# Binder variants against a bacterial DinB-like domain-containing protein

Target sequence: MFSIDYLDRVHARTRRVVLLVPRDDVEWAPKDGWFTFGGLVRHLAGIERWMYGETVQGRPSRYPGHDASLAAGYDADGFDATLAYYDRLHAESRAIFAGLSAERLAARCETPAGAPITVGKWLRAMLEHEAHHRGQLYLMLALRGVPTPPLYGLTSEEVQSRSGGER

Starting binder: GYAELFEEYEDEFEVYFPIAVALVIKYFGDDVDKLLEIYDEMAKMIYEEEFDSVDEAEEKMEEIIEKA

The predicted pose of the binder on its target:
Amino acid sequence: MFSIDYLDRVHARTRRVVLLVPRDDVEWAPKDGWFTFGGLVRHLAGIERWMYGETVQGRPSRYPGHDASLAAGYDADGFDATLAYYDRLHAESRAIFAGLSAERLAARCETPAGAPITVGKWLRAMLEHEAHHRGQLYLMLALRGVPTPPLYGLTSEEVQSRSGGER
Amino acid sequence: GYAELFEEYEDEFEVYFPIAVALVIKYFGDDVDKLLEIYDEMAKMIYEEEFDSVDEAEEKMEEIIEKA
């Protein structure tokens, strides 16, 4: 079930991974069709604020789309600006979600496609989406040879050795 | 290093993605294209299916690896 405490724990987990993004590779991607590091970070913040944040309030999504998240100059370039954007939008989103009553969480909103869903289920889908992209961030870090905290069942050394470690 | 894993993972759905990451790195780490392809397949399965347990989800991910 959704709660602000759960949101905070999920966000902290994602942010720890975001902080590992290499400052010189912010716009690197592992292949065509994948986000860059910066694009993923901006995507998470933007979809949270402008799609989930608006629709849980009964407003249309204002999320500009994945391509806008990939665009250079998306308000600011580089690691520090991307992180500041991420933190600012998350703080705005958190304030919106913290204002949701138990009654509102049980009420319905609409996805961008017009499908009805309860607000609580919609926010759970948001957190599941975040977990997926955190997995992508972790894979991208491993491919760049960045040491990461141990994952389930593997040590950091095992992760690095499987990633072809010399980059 | 794993002491806080269960404290940070309140929903089994969230645990599936770290398991998928760990498995593809373990088995395909030197083959970047395959690693990314198999992760996408696992992520699709995670979104599309329901699992009775974390062990079941991991088992199905291992089946994907074996058929890759």

All structures and effects on binding described here were computed, not measured.

## 1. Phe13 to Tyr and Glu14 to Asp

The binder's Phe13 rested against target Glu128, while Glu14 hydrogen-bonded to target Tyr6 and formed salt bridges with Arg13 and Arg134. Mutating them to Tyr and Asp left a predicted binder about as good as the start, which remained the current lead.

In a shifted pose, Tyr13 still met Glu128, and Asp14 kept the salt bridges while trading Tyr6 for packing on target Tyr152. Preserving the ring and the charge probably sufficed.

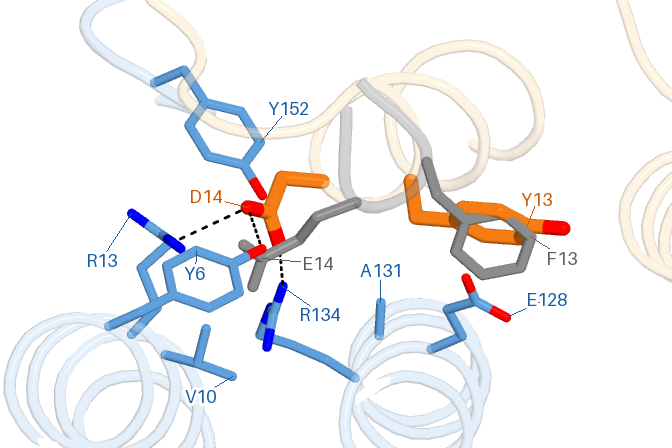
Phe13 to Tyr and Glu14 to Asp, with old side chains gray, new ones orange, and target residues, including Arg13, Glu128 and Arg134, blue. These views use one predicted model apiece and draw its polar contacts as dashes; a bond that most other predictions lack is treated as absent in the text.

## 2. Tyr39 to Glu

Tyr39, on the binder's third helix, lay against target His132 and Leu139 and hydrogen-bonded to the histidine's side chain and backbone. Glu here yielded a far looser predicted binder and was dropped.

No reliable pose emerged, but a short, charged side chain would plausibly be a poor substitute for a ring beside leucine.

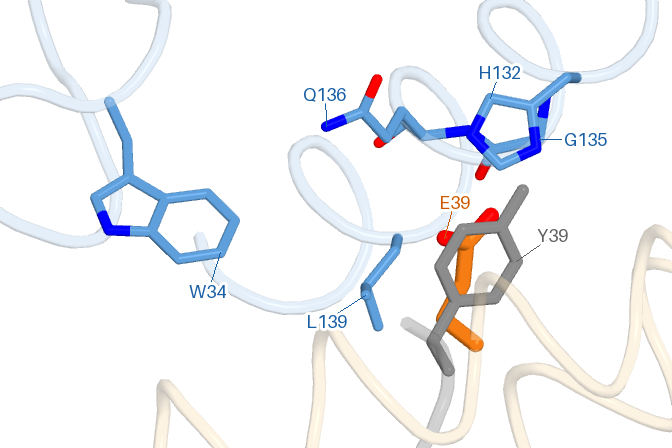
Tyr39 to Glu, with target His132, Gln136 and Leu139.

## 3. Tyr2 to Phe

Tyr2, on the binder's first helix, touched target Pro150. Once Phe was introduced, the modelled interaction persisted essentially unaltered, and the current lead stood.

Phe2 lay against target Val159 instead, suggesting that the hydroxyl mattered little.

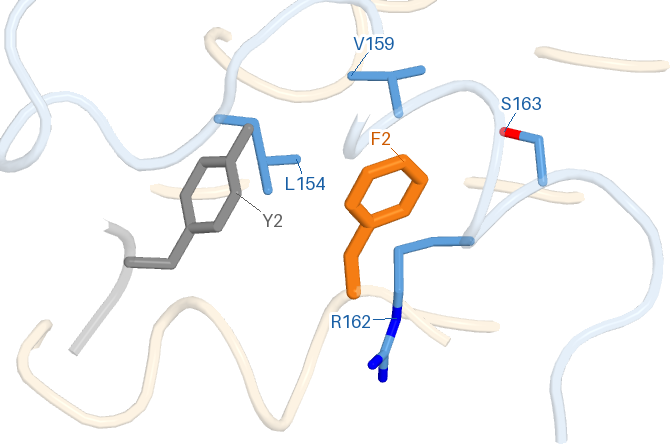
Tyr2 to Phe, with the old binder laid onto the new pose near target Leu154, Val159 and Arg162.

## 4. Glu14 to Trp and Leu35 to Phe

Binder Glu14 engaged target Tyr6, Arg13 and Arg134 from the second helix, and Leu35 met target Leu139 from the third. The doubly mutated variant lost much predicted strength against the current lead and was set aside.

It could not be placed confidently. Losing the acid between the arginines is a plausible cause, although neither mutation was tested alone.

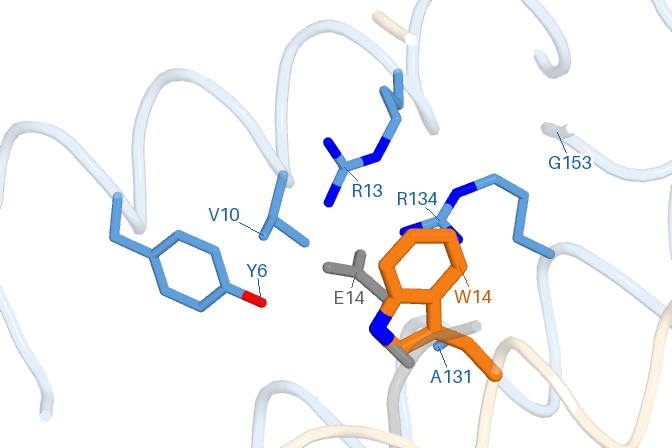
Glu14 to Trp, with target Tyr6, Arg13 and Arg134.

## 5. Tyr39 to Gly

This mutation removed the binder side chain that contacted target His132 and Leu139. For Tyr39 to Gly, computed binding was far lower, so Tyr stayed.

The pose was uncertain. Glycine presumably gave up the tyrosine's packing and hydrogen bonds, and may also have loosened the helix.

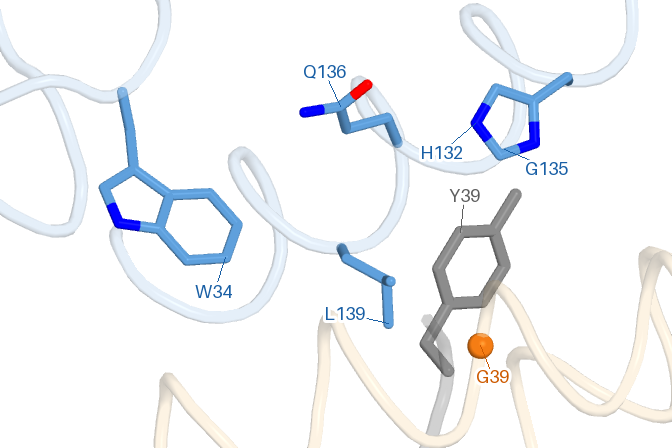
Tyr39 to Gly, with target His132, Gly135 and Leu139.

## 6. Val21 to Pro

Val21, on the binder's second helix, nestled among target Gly135, Tyr138, Leu139 and Leu151. Proline left a much weaker predicted binder and was not kept.

There was no dependable pose to inspect. Proline lacks the amide hydrogen that a helix needs, so it probably distorted this segment.

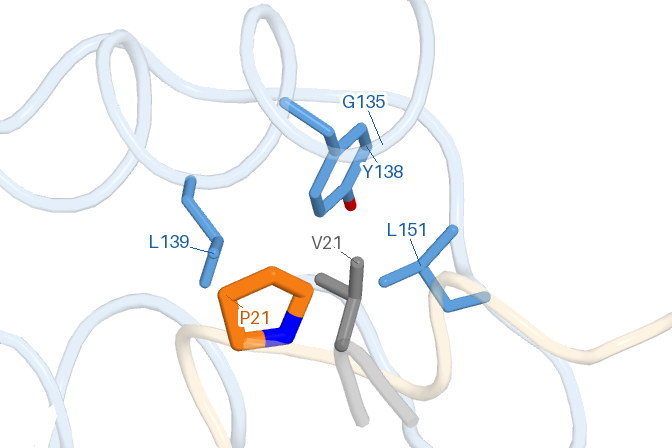
Val21 to Pro, laid onto the earlier design's pose beside target Gly135, Tyr138, Leu139 and Leu151.

## 7. Ala43 to Leu

Ala43, on the binder's third helix, only grazed target His132. Leucine yielded a predicted binder roughly equivalent to the current lead, which was retained.

Leu43 also made scant contact, and binder Tyr39 lost its packing and backbone hydrogen bond with His132. Gains elsewhere, including binder Ile25 against target Ala142, may have compensated.

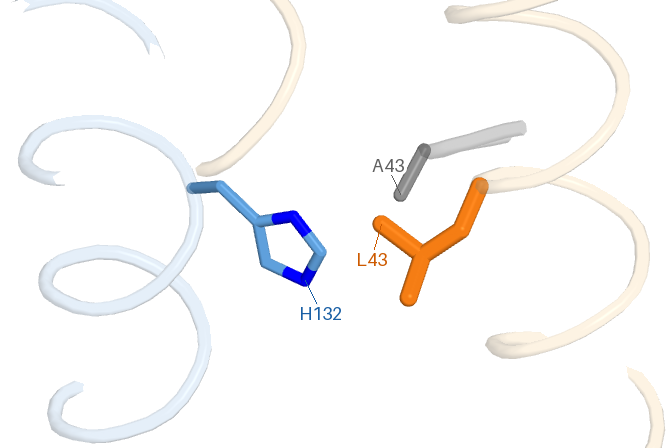
Ala43 to Leu, with target His132.

## 8. Ala22 to Leu

Ala22, on the binder's second helix, brushed target Leu154. With leucine in its place, the predicted interaction stayed about the same, and the mutation was not carried forward.

Leu22 reached target Val159, but this hydrophobic contact apparently added little.

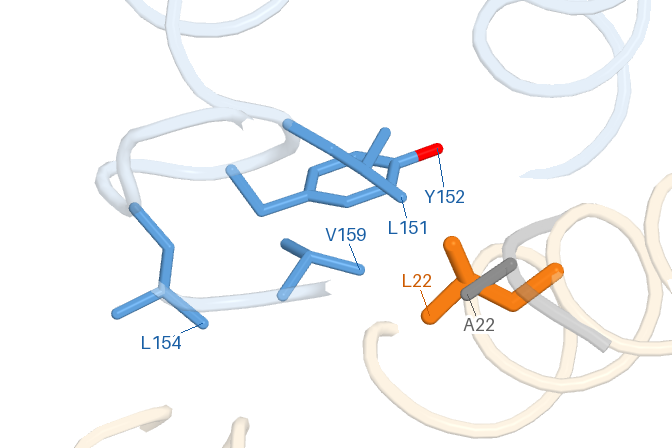
Ala22 to Leu, with target Leu154 and Val159.

## 9. Tyr39 to Leu

An aliphatic side chain replaced the binder's ring against target His132 and Leu139. The variant's modelled interaction lost a great deal of strength, leaving the current lead in place.

No trustworthy pose was found. Taken with Glu and Gly, this suggested that hydrophobicity alone was insufficient and that the site favored tyrosine's ring, its hydroxyl, or both.

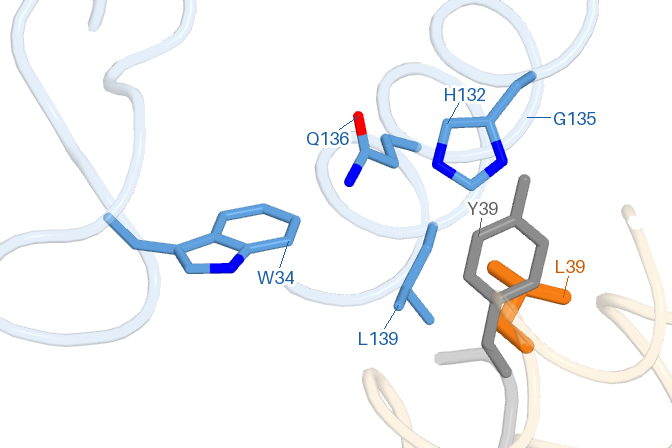
Tyr39 to Leu, with target His132, Gln136 and Leu139.

## 10. Gly29 to Glu

Gly29 sat in a binder loop without a consistent partner on the target. For Gly29 to Glu, expected binding was about steady, and Gly was kept.

The pose shifted, but Glu29 found no lasting partner either, which probably explained the tolerance.

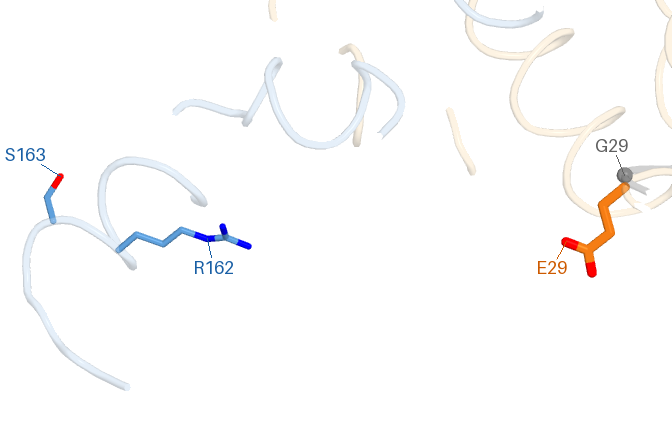
Gly29 to Glu, with target Arg162 and Ser163.

## 11. Leu5 to Tyr and Leu35 to Met

Leu5, on the binder's first helix, made no persistent target contact, while Leu35 leaned on target Leu139. Together the mutations left a far stronger predicted binder, which became the current lead.

Tyr5 skimmed target Tyr152, and the flexible Met35 spanned Leu139 and Leu143. Binder Val24 also gained contact with Leu139, and binder Tyr47 with Glu128 and, through a hydrogen bond, His132. Broader packing may have helped, but this design could not apportion the credit.

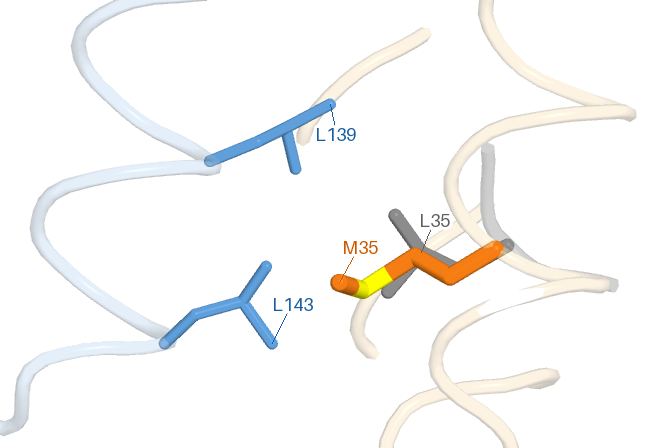
Leu35 to Met, with target Leu139 and Leu143.

## 12. Tyr5 to Leu

Binder Tyr5, lightly touching target Tyr152, reverted to Leu while Met35 stayed. This yielded a looser predicted binder, so Tyr5 was retained.

Leu5 packed against target Leu154 and Arg162, and binder Glu14 recovered a hydrogen bond to Tyr6 lost in design 11. Tyr5 evidently contributed to the current lead, though these contacts did not explain how.

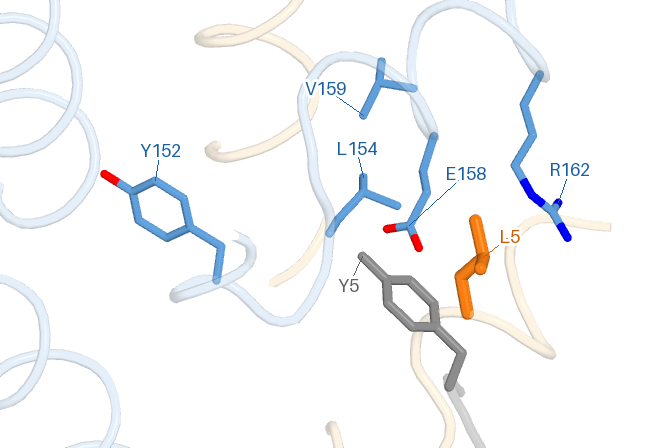
Tyr5 to Leu, with target Tyr152, Leu154 and Arg162.

## 13. Ala43 to Leu

In the current lead, binder Ala43 sat directly against target His132. Once leucine was introduced, the modelled interaction weakened sharply, and Ala stayed.

Leu43 still met His132, but binder Tyr39 lost its packing and backbone hydrogen bond there, and binder Val24 left Leu139. Tyr39 had suffered the same losses without penalty in design 7, so they were not the whole explanation. Perhaps the more closely fitted interface had less room for bulk.

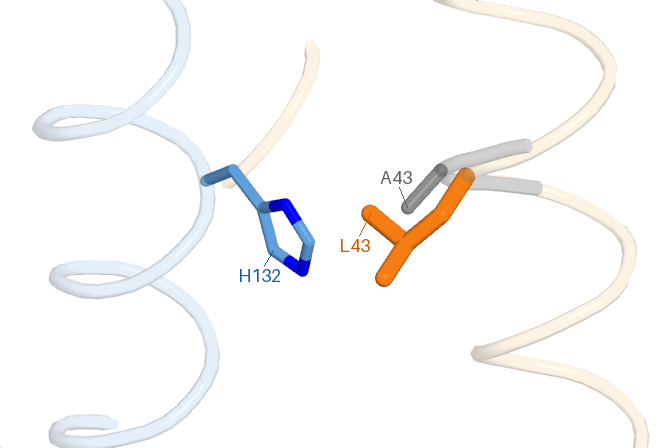
Ala43 to Leu, beside target His132.

## 14. Glu10 to His

Glu10, in the loop after the binder's first helix, touched target Tyr6 and formed a salt bridge with Arg9. The His variant gained predicted strength over the current lead and replaced it.

His10 kept the Tyr6 contact without the salt bridge. Binder Tyr9 now lay against target Arg9, and binder Pro18 against Leu151, so added packing may have outweighed the ion pair.

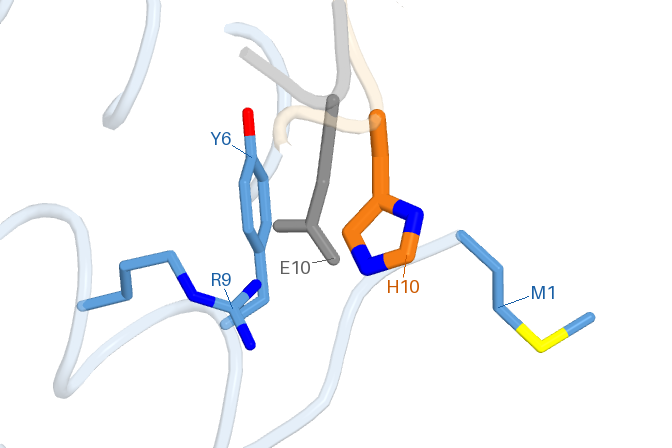
Glu10 to His, with target Tyr6 and Arg9.

## 15. His10 to Asp

Binder His10, resting on target Tyr6, was exchanged for a short acid. For His10 to Asp, computed binding was lower, and His remained.

Asp10 touched Tyr6 and restored the Arg9 salt bridge, but the pose moved. Binder Tyr9 left Arg9, and binder Asp11 lost its hydrogen bond to Tyr6 and its packing on Arg124. Either acid at position 10 may have competed with Tyr9 for the target's Arg9.

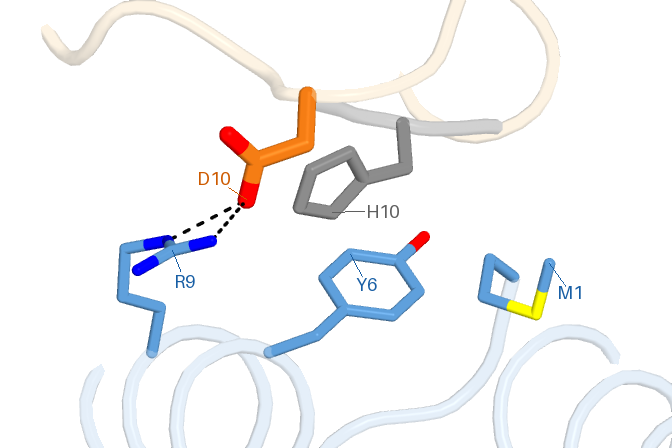
His10 to Asp, with target Tyr6 and Arg9.

## 16. Tyr2 to Phe and Val21 to Leu

In the current lead, binder Tyr2 just reached target Val159, and Val21 sat over target Gly135. The two mutations left a far weaker predicted binder, and neither was kept.

Phe2 contacted target Val159, Arg162 and Ser163. Leu21 met Tyr138 and Leu139 instead of Gly135, while binder Val24 lost Leu139. Since Phe2 had been neutral earlier, crowding by Leu21 seemed the likelier cause, though it was not isolated.

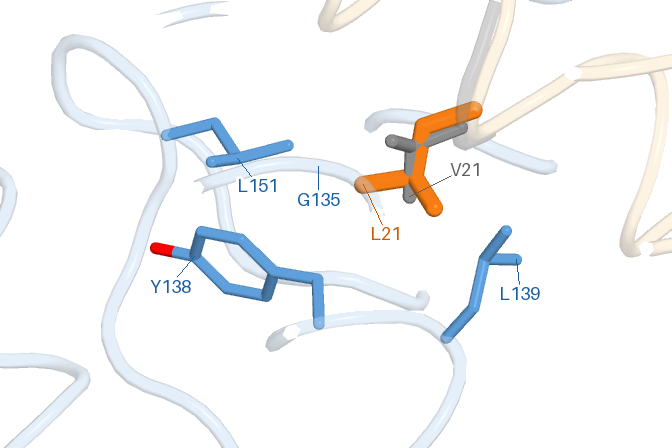
Val21 to Leu, with target Gly135, Tyr138 and Leu139.

## 17. Asp40 to Glu

Asp40, on the binder's third helix, made only glancing contact with target Trp34, His132 and Gln136. Glutamate yielded a tighter predicted binder and was adopted.

Glu40 packed against Trp34 and hydrogen-bonded to His132 and Gln136. The extra methylene probably brought the same charge within reach of these partners.

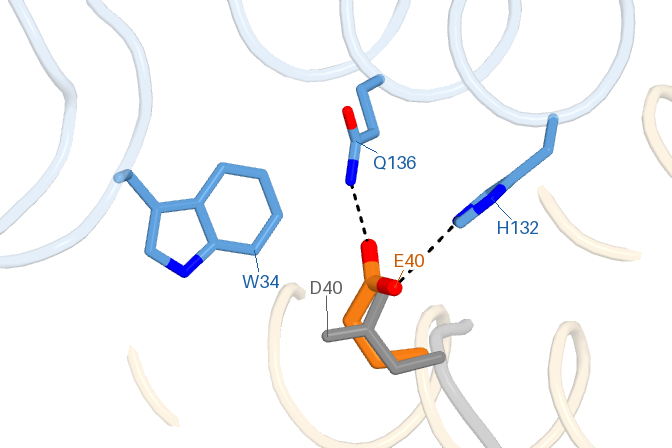
Asp40 to Glu, with target Trp34, His132 and Gln136.

## What the predictions favored

Design 17 ranked best, with predicted binding far stronger than the start. It carried Leu5 to Tyr, Glu10 to His, Leu35 to Met and Asp40 to Glu.

Final binder: GYAEYFEEYHDEFEVYFPIAVALVIKYFGDDVDKMLEIYEEMAKMIYEEEFDSVDEAEEKMEEIIEKA

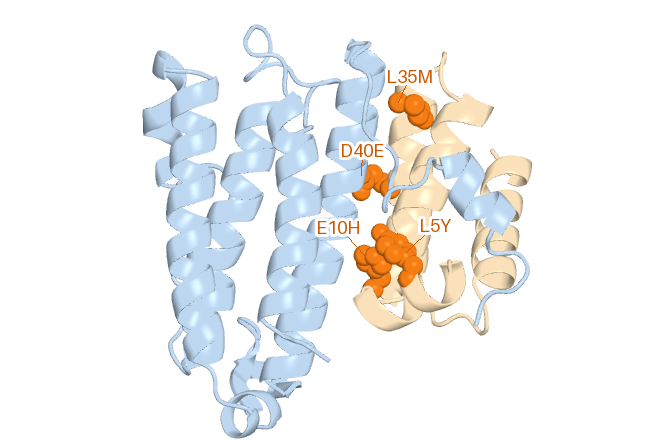
The final complex, with the target pale blue, the binder pale orange, and side chains that differ from the start as orange spheres.

The confidently modelled interface centered on the target helix bearing His132, Gly135 and Leu139. There the predictions favored Tyr at binder position 39, supported by the longer acid Glu40 and a small Ala43. The binder's aromatic Phe13, Phe17 and Tyr47 lined the same helix, Val21 fitted over Gly135, and hydrophobic Val24, Ile25, Val32, Met35 and Leu36 covered the patch around Leu139 and Leu143.

Elsewhere, the favored binder had an acid at position 14 facing target Arg13 and Arg134, Tyr at 5 beside target Tyr152, and His rather than an acid at 10. In the final model, Tyr5 hydrogen-bonded to the Tyr152 backbone and His10 to Arg13. Binder positions 2, 22 and 29 tolerated the single mutations tried, without benefit.

The predictions argued against replacing Tyr39, putting proline at 21, or enlarging Ala43 once it sat against His132. Leu at 21, Trp at 14 and Phe at 35 also looked worth avoiding, with less certainty because each came paired with another mutation.